Interviewer: The target is actinodefensin-associated protein B from Streptosporangiaceae, possibly just one domain of it: MSARVAPHIILTPLPLGGAIMMDKLTLGTAELGEAEMTLLRSILEGAERPQGELVEQMRHIGWLIVEGND

The starting minibinder is: EEKESSSSLRFLTLKEIVRKVQENLEKAKDSDDVEDLEEALEFLKILAQILKNALFKLKESEEEDDKKVKDIKTIIKTLKPMIEDLKEAIEEKR

Folding the sequences together gives this model.
């Protein structure tokens, strides 16, 4: 099980910690805290399983693509 | 401070985005870490692009408030010099 950010979504880490995610198509923008950004980075790198409330929310709105396996 | 530290996405308004950008720029200029400055620069470029797209969509909709169009134009004008200031700060750190 792996995950990646959808191609229309931009993930931008912030120098103050955390990150901003932006949808280039709808212009929707959300903030991630430091803990959320750390978790997301670990998931994208394959160090953590793509699970949990944050992941499900991002999957629901189409910002994160979770691949179940071939 | 009203930070909601939840395990979920926290959607932002345009004003909140601009405030976050300004705070990050001020702190990034004080950072000794060039990577922090480069991250802030990429963020500003992306934010400017998002605001230009929002401006385009508002101009296509004659139903939108001209005040909102003016506000977005002002924010974009604010971002341009911030981007240049950050580029200069990065060069000074090299």
């Amino acid at each position: 099980m792996s995950a990646r950010v959808a191609p229309h979504i931009i993930l931008t880490p912030l120098p103050l910690g955390g990150a901003i995610m932006m949808d280039k198509l709808t212009l929707g923008t959300a903030e991630l805290g430091e803990a959320e950004m750390t978790l997301l980075r670990s998931i994208l790198e394959g160090a953590e399983r793509p699970q949990g409330e944050l992941v499900e929310q991002m999957r629901h709105i189409g910002w994160l693509i979770v691949e179940g396996n071939d | 401070e009203e930070k909601e530290s939840s395990s979920s996405l926290r959607f932002l308004t345009l004003k909140e985005i601009v405030r976050k950008v300004q705070e990050n720029l001020e702190k990034a200029k004080d950072s000794d870490d060039v990577e922090d400055l480069e991250e802030a620069l990429e963020f500003l470029k992306i934010l400017a692009q998002i605001l230009k797209n929002a401006l385009f969509k508002l101009k296509e909709s004659e139903e939108e408030d001209d005040k909102k169009v003016k506000d977005i134009k002002t924010i974009i004008k604010t971002l341009k010099p911030m981007i240049e200031d950050l580029k200069e700060a990065i060069e000074e750190k090299r």

Where do they meet?

Designer: The binder's N-terminal loop pairs its backbone with the target strand at Thr29 and Glu31, placing binder Leu9 and Phe11 against a hydrophobic patch that includes target Ala30 and Trp63. The binder's first two helices cover target Leu14, Pro15, Leu16, Ile20 and Met22. All structures and effects here are computed, not measured.

Interviewer: Would Leu47Phe with Lys57Gln leave predicted binding unaffected?

Designer: Yes, essentially. In the binder's second helix, Phe47 reaches target Met22 better than leucine does, while Gln57 loses lysine's hydrogen bond to the backbone of target Leu25. These may offset each other. The parent sequence, meaning the best design so far, stays.

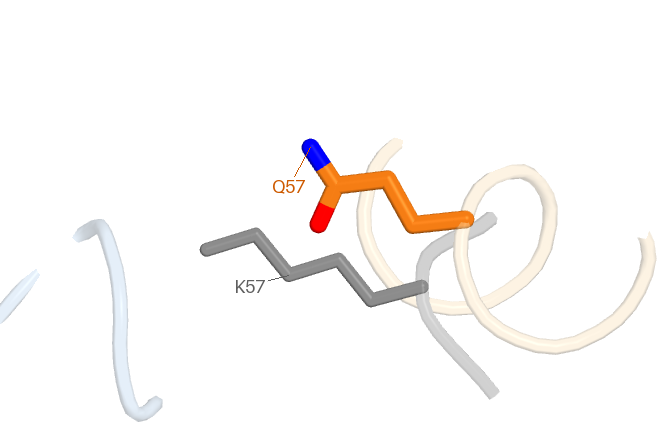
Lys57Gln, with the old binder overlaid on the new pose; old side chains are gray, new ones orange and target residues blue, though none is near enough to draw here. The close-ups each come from a single predicted structure, whose polar contacts are dashed; some don't hold up in repeat predictions, and the text doesn't count them.

Interviewer: Does modelled binding survive Ala40Glu and Phe43Tyr intact?

Designer: No, it weakens, and the mutant's placement is uncertain. In the parent's second helix, Ala40 lies against target Pro15, and Phe43 against target Thr12, Leu14 and Ile20. A charge and a hydroxyl may suit this largely nonpolar surface poorly.

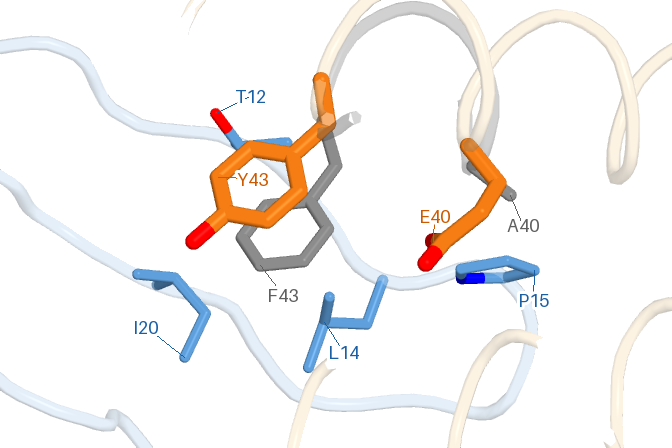
Phe43Tyr and Ala40Glu beside target Thr12, Leu14, Pro15 and Ile20.

Interviewer: Should I expect Ser7Trp with Asn24Leu to bind better or worse than the parent sequence?

Designer: Worse, and the prediction finds no reliable arrangement. The parent's loop Ser7 shares a backbone hydrogen bond with target Leu54, and its first-helix Asn24 bonds to the backbone of target Leu16. Leucine's side chain cannot make that bond, and tryptophan may crowd the loop.

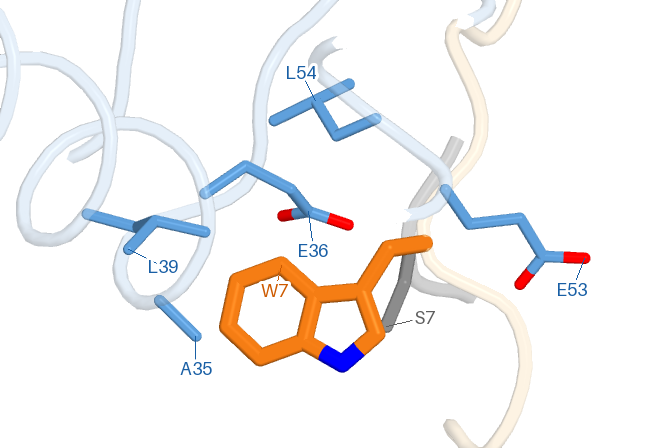
Ser7Trp near target Glu36, Glu53 and Leu54.

Interviewer: Are Lys20Arg and Ala40Leu tolerated without loss of predicted affinity?

Designer: Yes, and it even improves, so this becomes the parent sequence. Arg20, in the first helix, keeps the salt bridge to target Glu31. Leu40 gives up alanine's contact with target Pro15, while binder Phe43 gains target Met22. Neither substitution can be credited alone.

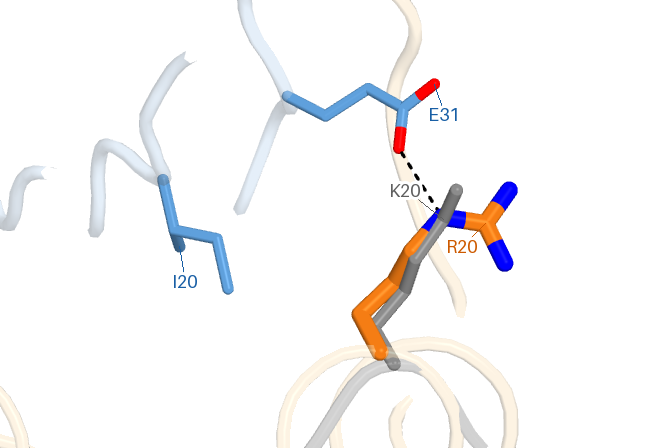
Lys20Arg with target Ile20 and Glu31.

Interviewer: With Arg10Tyr and Leu47Ile, does the modelled binder become less sticky?

Designer: Yes, less sticky, though the mutant's pose is unreliable. In the parent, loop Arg10 holds target Glu31 through both backbone pairing and a salt bridge, whereas Leu47 only grazes target Met22. Losing the positive charge is one plausible cause.

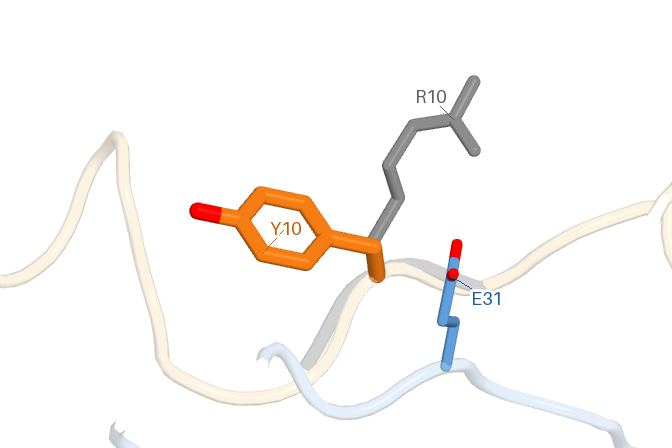
Arg10Tyr beside target Glu31.

Interviewer: Is it true that Ser5Asn and Lys27Ile would leave predicted binding unaffected?

Designer: Yes, essentially, so the parent stays. Loop position 5 makes no lasting contact either way. In the first helix, Ile27 rests on target Leu16 as lysine does, suggesting that a hydrocarbon surface is enough there. Binder Ser7 gains a hydrogen bond to target Glu36, without evident benefit.

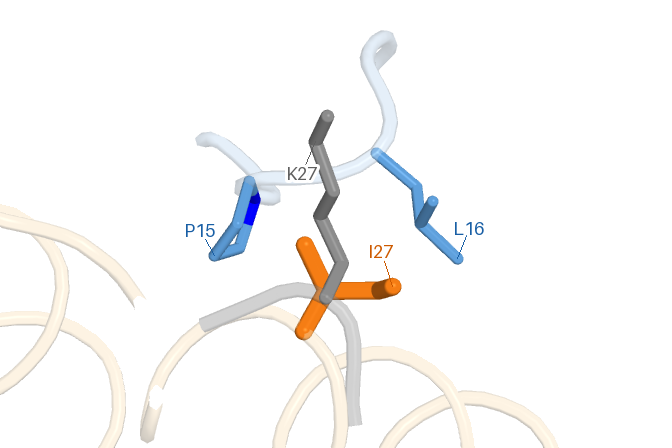
Lys27Ile with target Pro15 and Leu16.

Interviewer: Does computed binding survive Phe11Ile, Leu12Ile and Arg20His?

Designer: No, it weakens. In the loop, Ile11 loses phenylalanine's contact with target Trp63 and only brushes target Ala30, although Ile12 keeps the backbone pairing with target Thr29. His20 replaces the salt bridge to target Glu31 with a hydrogen bond. Either loss could matter.

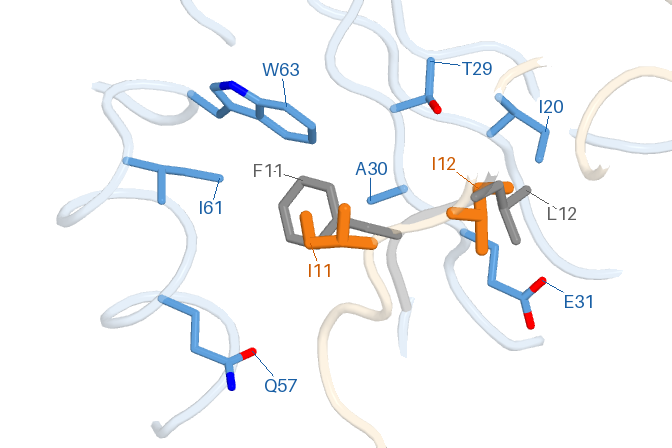
Leu12Ile and Phe11Ile near target Thr29, Ala30, Glu31 and Trp63.

Interviewer: Suppose I order Leu9Gln, Arg10Ile and Ile50Val together. Is predicted binding better or worse?

Designer: Worse, with no dependable pose. The parent's Leu9 sits among target Ala30, Leu54, Met58 and Trp63, probably a poor home for polar glutamine. Ile10 cannot form arginine's salt bridge, and Val50 shortens a second-helix side chain that meets target Met22, Lys24 and Leu27.

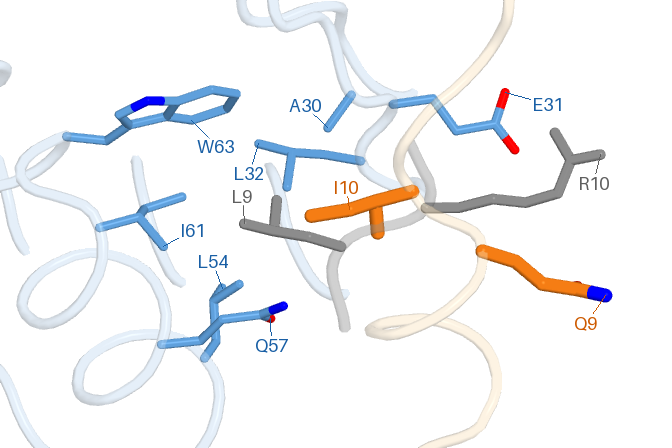
Leu9Gln and Arg10Ile, overlaid on the earlier design's pose, near target Ala30, Glu31, Leu54 and Trp63.

Interviewer: Are Arg20Val, Asn24Gly and Lys27Phe tolerated without loss of affinity in the model?

Designer: No, predicted affinity falls. Along the first helix, Val20 touches target Leu14 but loses the bridge to target Glu31, and Gly24 loses the hydrogen bond to target Leu16. Phe27 covers target Pro15 and Leu16, which apparently cannot compensate. Glycine may also loosen the helix.

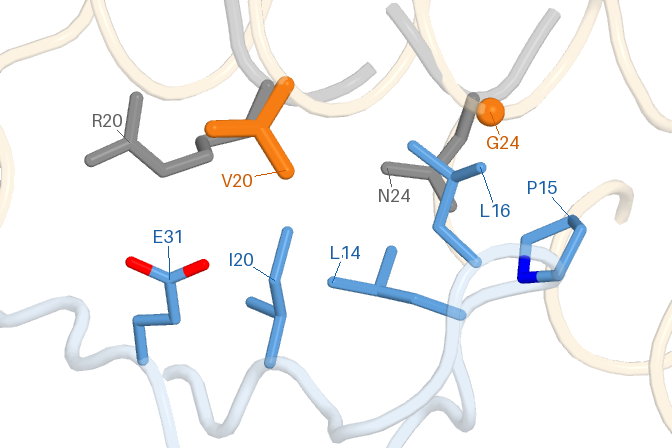
Asn24Gly and Arg20Val with target Leu14, Pro15, Leu16 and Glu31.

Interviewer: Do Ser5Ala and Ser6Ala make the binder less sticky in the prediction?

Designer: No, it is about equally sticky, and the parent stays. Neither loop serine holds the target, and Ala6 merely skims target Glu53, so these hydroxyls seem dispensable.

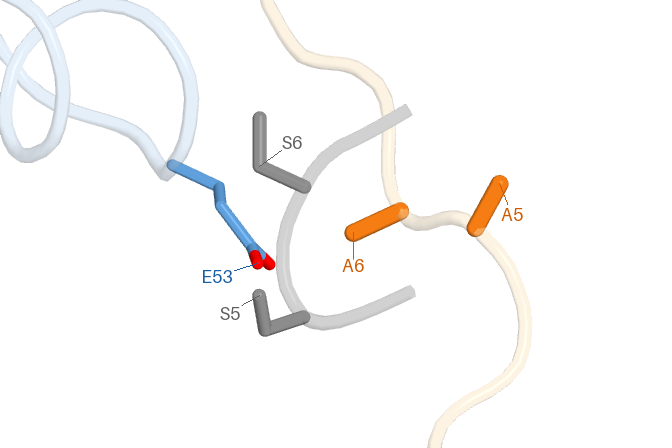
Ser6Ala and Ser5Ala near target Glu53, with the old binder overlaid on the new pose.

Interviewer: Would Ser6Ala with Phe43Val leave modelled binding unaffected?

Designer: No, it would drop. Phe43 spans target Thr12, Ile20 and Met22, while the smaller valine reaches only Thr12. Since Ser6Ala is tolerated in the previous mutant, losing the ring is the likelier cause.

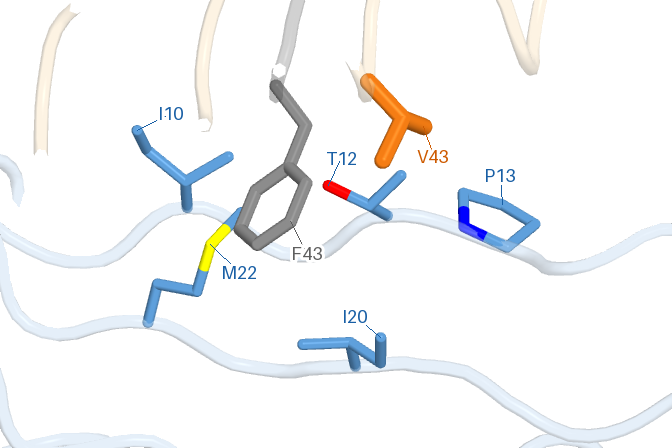
Phe43Val with target Thr12, Ile20 and Met22.

Interviewer: Does predicted binding come through Ser6Asn, Phe11Leu and Lys27Val intact?

Designer: No, it weakens. Position 6 remains out of contact and Val27 still meets target Leu16. Leu11, like isoleucine earlier, loses target Trp63, and binder Leu9 also slips from its packing against target Gln57. That points to position 11, without isolating it.

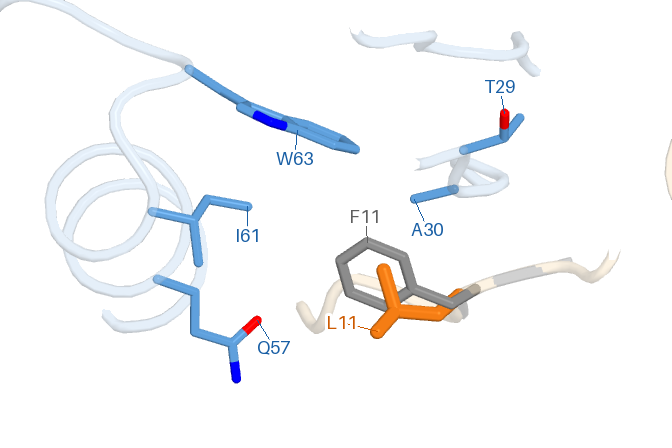
Phe11Leu near target Thr29, Ala30, Gln57 and Trp63.

Interviewer: Is the Leu40Val and Asn53Ala mutant expected to bind better or worse than the parent sequence?

Designer: Better, and both second-helix substitutions carry forward. Val40 restores the contact with target Pro15 that leucine lacks, while position 53 stays off the interface. Binder Phe11 gains target Ile61, binder Leu12 adds a hydrogen bond to target Thr29, and binder Leu14 meets target Leu27. The gain may come from this wider settling.

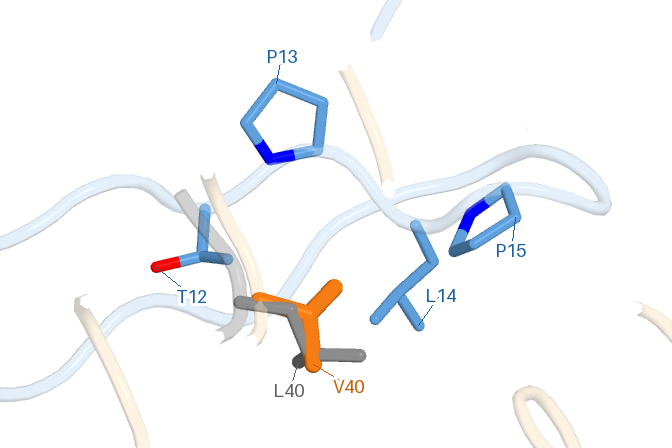
Leu40Val with target Thr12, Pro13, Leu14 and Pro15.

Interviewer: Are Ser6Lys, Arg20Lys and Ile46Val tolerated without loss of computed affinity?

Designer: Yes, it is about unchanged, and the parent stays. Lys6 only brushes target Glu53, Lys20 preserves the salt bridge to target Glu31, and second-helix Val46 still meets target Ile10. Either positive side chain seems to serve at position 20.

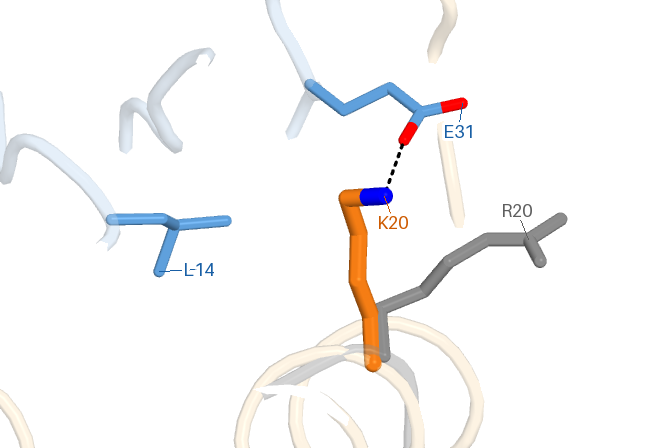
Arg20Lys with target Leu14 and Glu31.

Interviewer: With Ser8Pro, Phe11Met and Asp36Lys, is the binder predicted to be less sticky?

Designer: No, stickier, making this the new parent sequence. Pro8 nestles against target Glu36, Glu53, Leu54 and Gln57, where serine makes only glancing contact, and may stiffen the loop. Met11 loses target Ala30 and Ile61 but keeps Trp63. Second-helix Lys36 adds target Pro13 to its contact with Pro15. Binder Leu9 and Val40 shed some packing, and the credit cannot be divided.

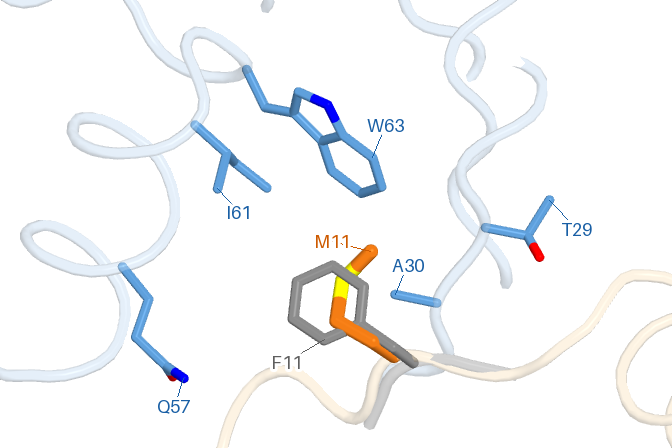
Phe11Met near target Ala30, Ile61 and Trp63.

Interviewer: Is it true that Leu9Phe and Ile46Asn would leave predicted binding unaffected?

Designer: No, it would drop sharply. Phe9 reaches target Leu54, Met58 and Ile61, but loses target Trp63 and the backbone hydrogen bond to target Gln57, so the ring may displace the loop. Asn46 loses target Lys24 and sets a polar group against target Ile10.

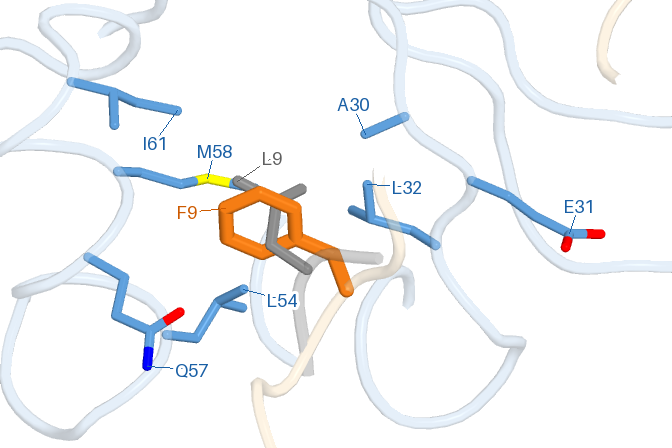
Leu9Phe among target Ala30, Leu32, Leu54, Gln57, Met58 and Ile61.

Interviewer: Does modelled binding survive Ser7Tyr and Leu51Phe?

Designer: No, it weakens greatly. Tyr7 loses serine's hydrogen bond to target Gln57. Second-helix Phe51 gains packing against target Met22 and Leu27, but binder Leu14 loses that same Leu27, and binder Leu12 loses one hydrogen bond to target Thr29. The added bulk may push neighbours out of place.

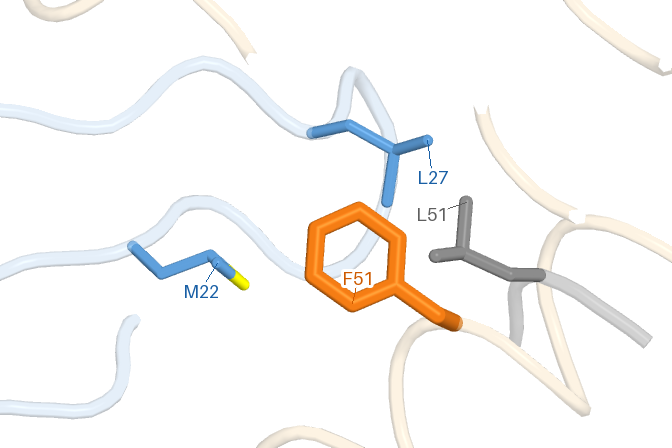
Leu51Phe with target Met22 and Leu27.

Interviewer: Would Arg10Tyr with Leu12Met bind better or worse than the parent sequence, by prediction?

Designer: Worse. Both loop positions keep their backbone bonds to target Glu31 and Thr29, so the contacts don't explain it. Still, every mutant replacing Arg10 has fared worse, which suggests its charge helps near target Glu31.

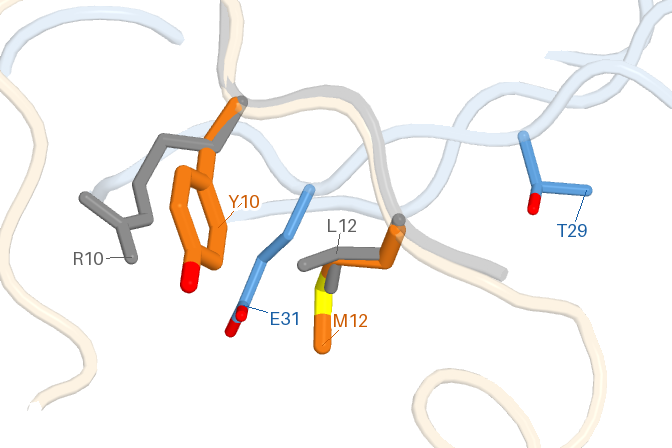
Leu12Met and Arg10Tyr with target Thr29 and Glu31.

Interviewer: Are Asn24Glu and Ser31Thr tolerated without loss of predicted affinity?

Designer: Yes, it even improves, and both are kept. Glu24 retains the hydrogen bond to the backbone of target Leu16 and adds contact with target Pro15, perhaps through its longer side chain. Thr31, in a binder loop, loses serine's faint touch on Pro15. Glu24 is the likelier contributor, though it is not isolated.

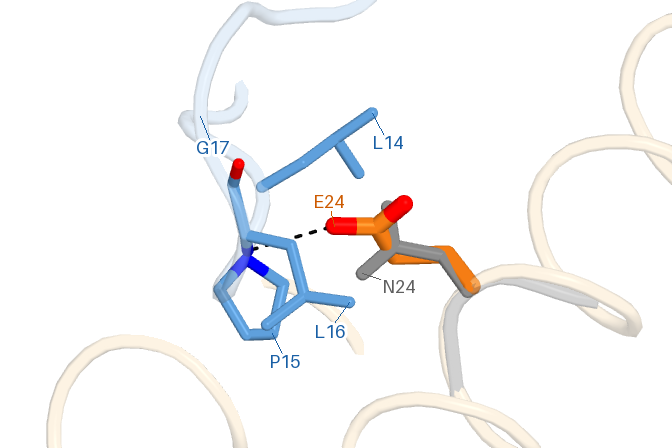
Asn24Glu with target Leu14, Pro15, Leu16 and Gly17.

Interviewer: Which design comes out best overall?

Designer: That last mutant, predicted to bind far better than the start, with a confidently modelled interface. It carries Ser8Pro, Phe11Met, Lys20Arg, Asn24Glu, Ser31Thr, Asp36Lys, Ala40Val and Asn53Ala: EEKESSSPLRMLTLKEIVRRVQEELEKAKDTDDVEKLEEVLEFLKILAQILKAALFKLKESEEEDDKKVKDIKTIIKTLKPMIEDLKEAIEEKR

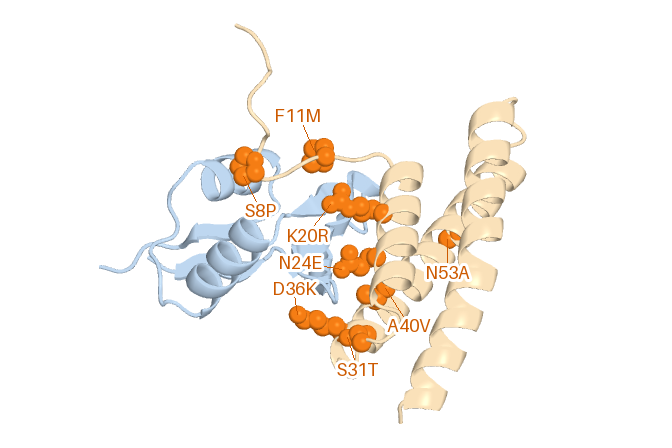
The final complex, target pale blue and binder pale orange, with side chains that differ from the start as orange spheres.

Interviewer: What does this target want from a binder?

Designer: The predictions favor a loop whose positions 10 and 12 pair with target Glu31 and Thr29. Around that pairing they favor a small Ser7, Pro8, Leu9, and methionine or phenylalanine at 11, with both 9 and 11 reaching target Trp63. Arg10 and an arginine or lysine at 20 complement target Glu31.

In the helices, they favor glutamate or asparagine at 24 to bond with the backbone of target Leu16, Phe43 over target Thr12, Ile20 and Met22, and aliphatic residues at 40, 46 and 50. Binder positions 5 and 6 appear permissive.

Because substitutions come in groups, the warnings are inferences: avoid large rings at binder positions 7, 9 and 51, shortening Phe43, putting polar groups on nonpolar patches, and removing the positive charges near target Glu31. Added packing does not appear to pay when it costs the loop its hydrogen bonds.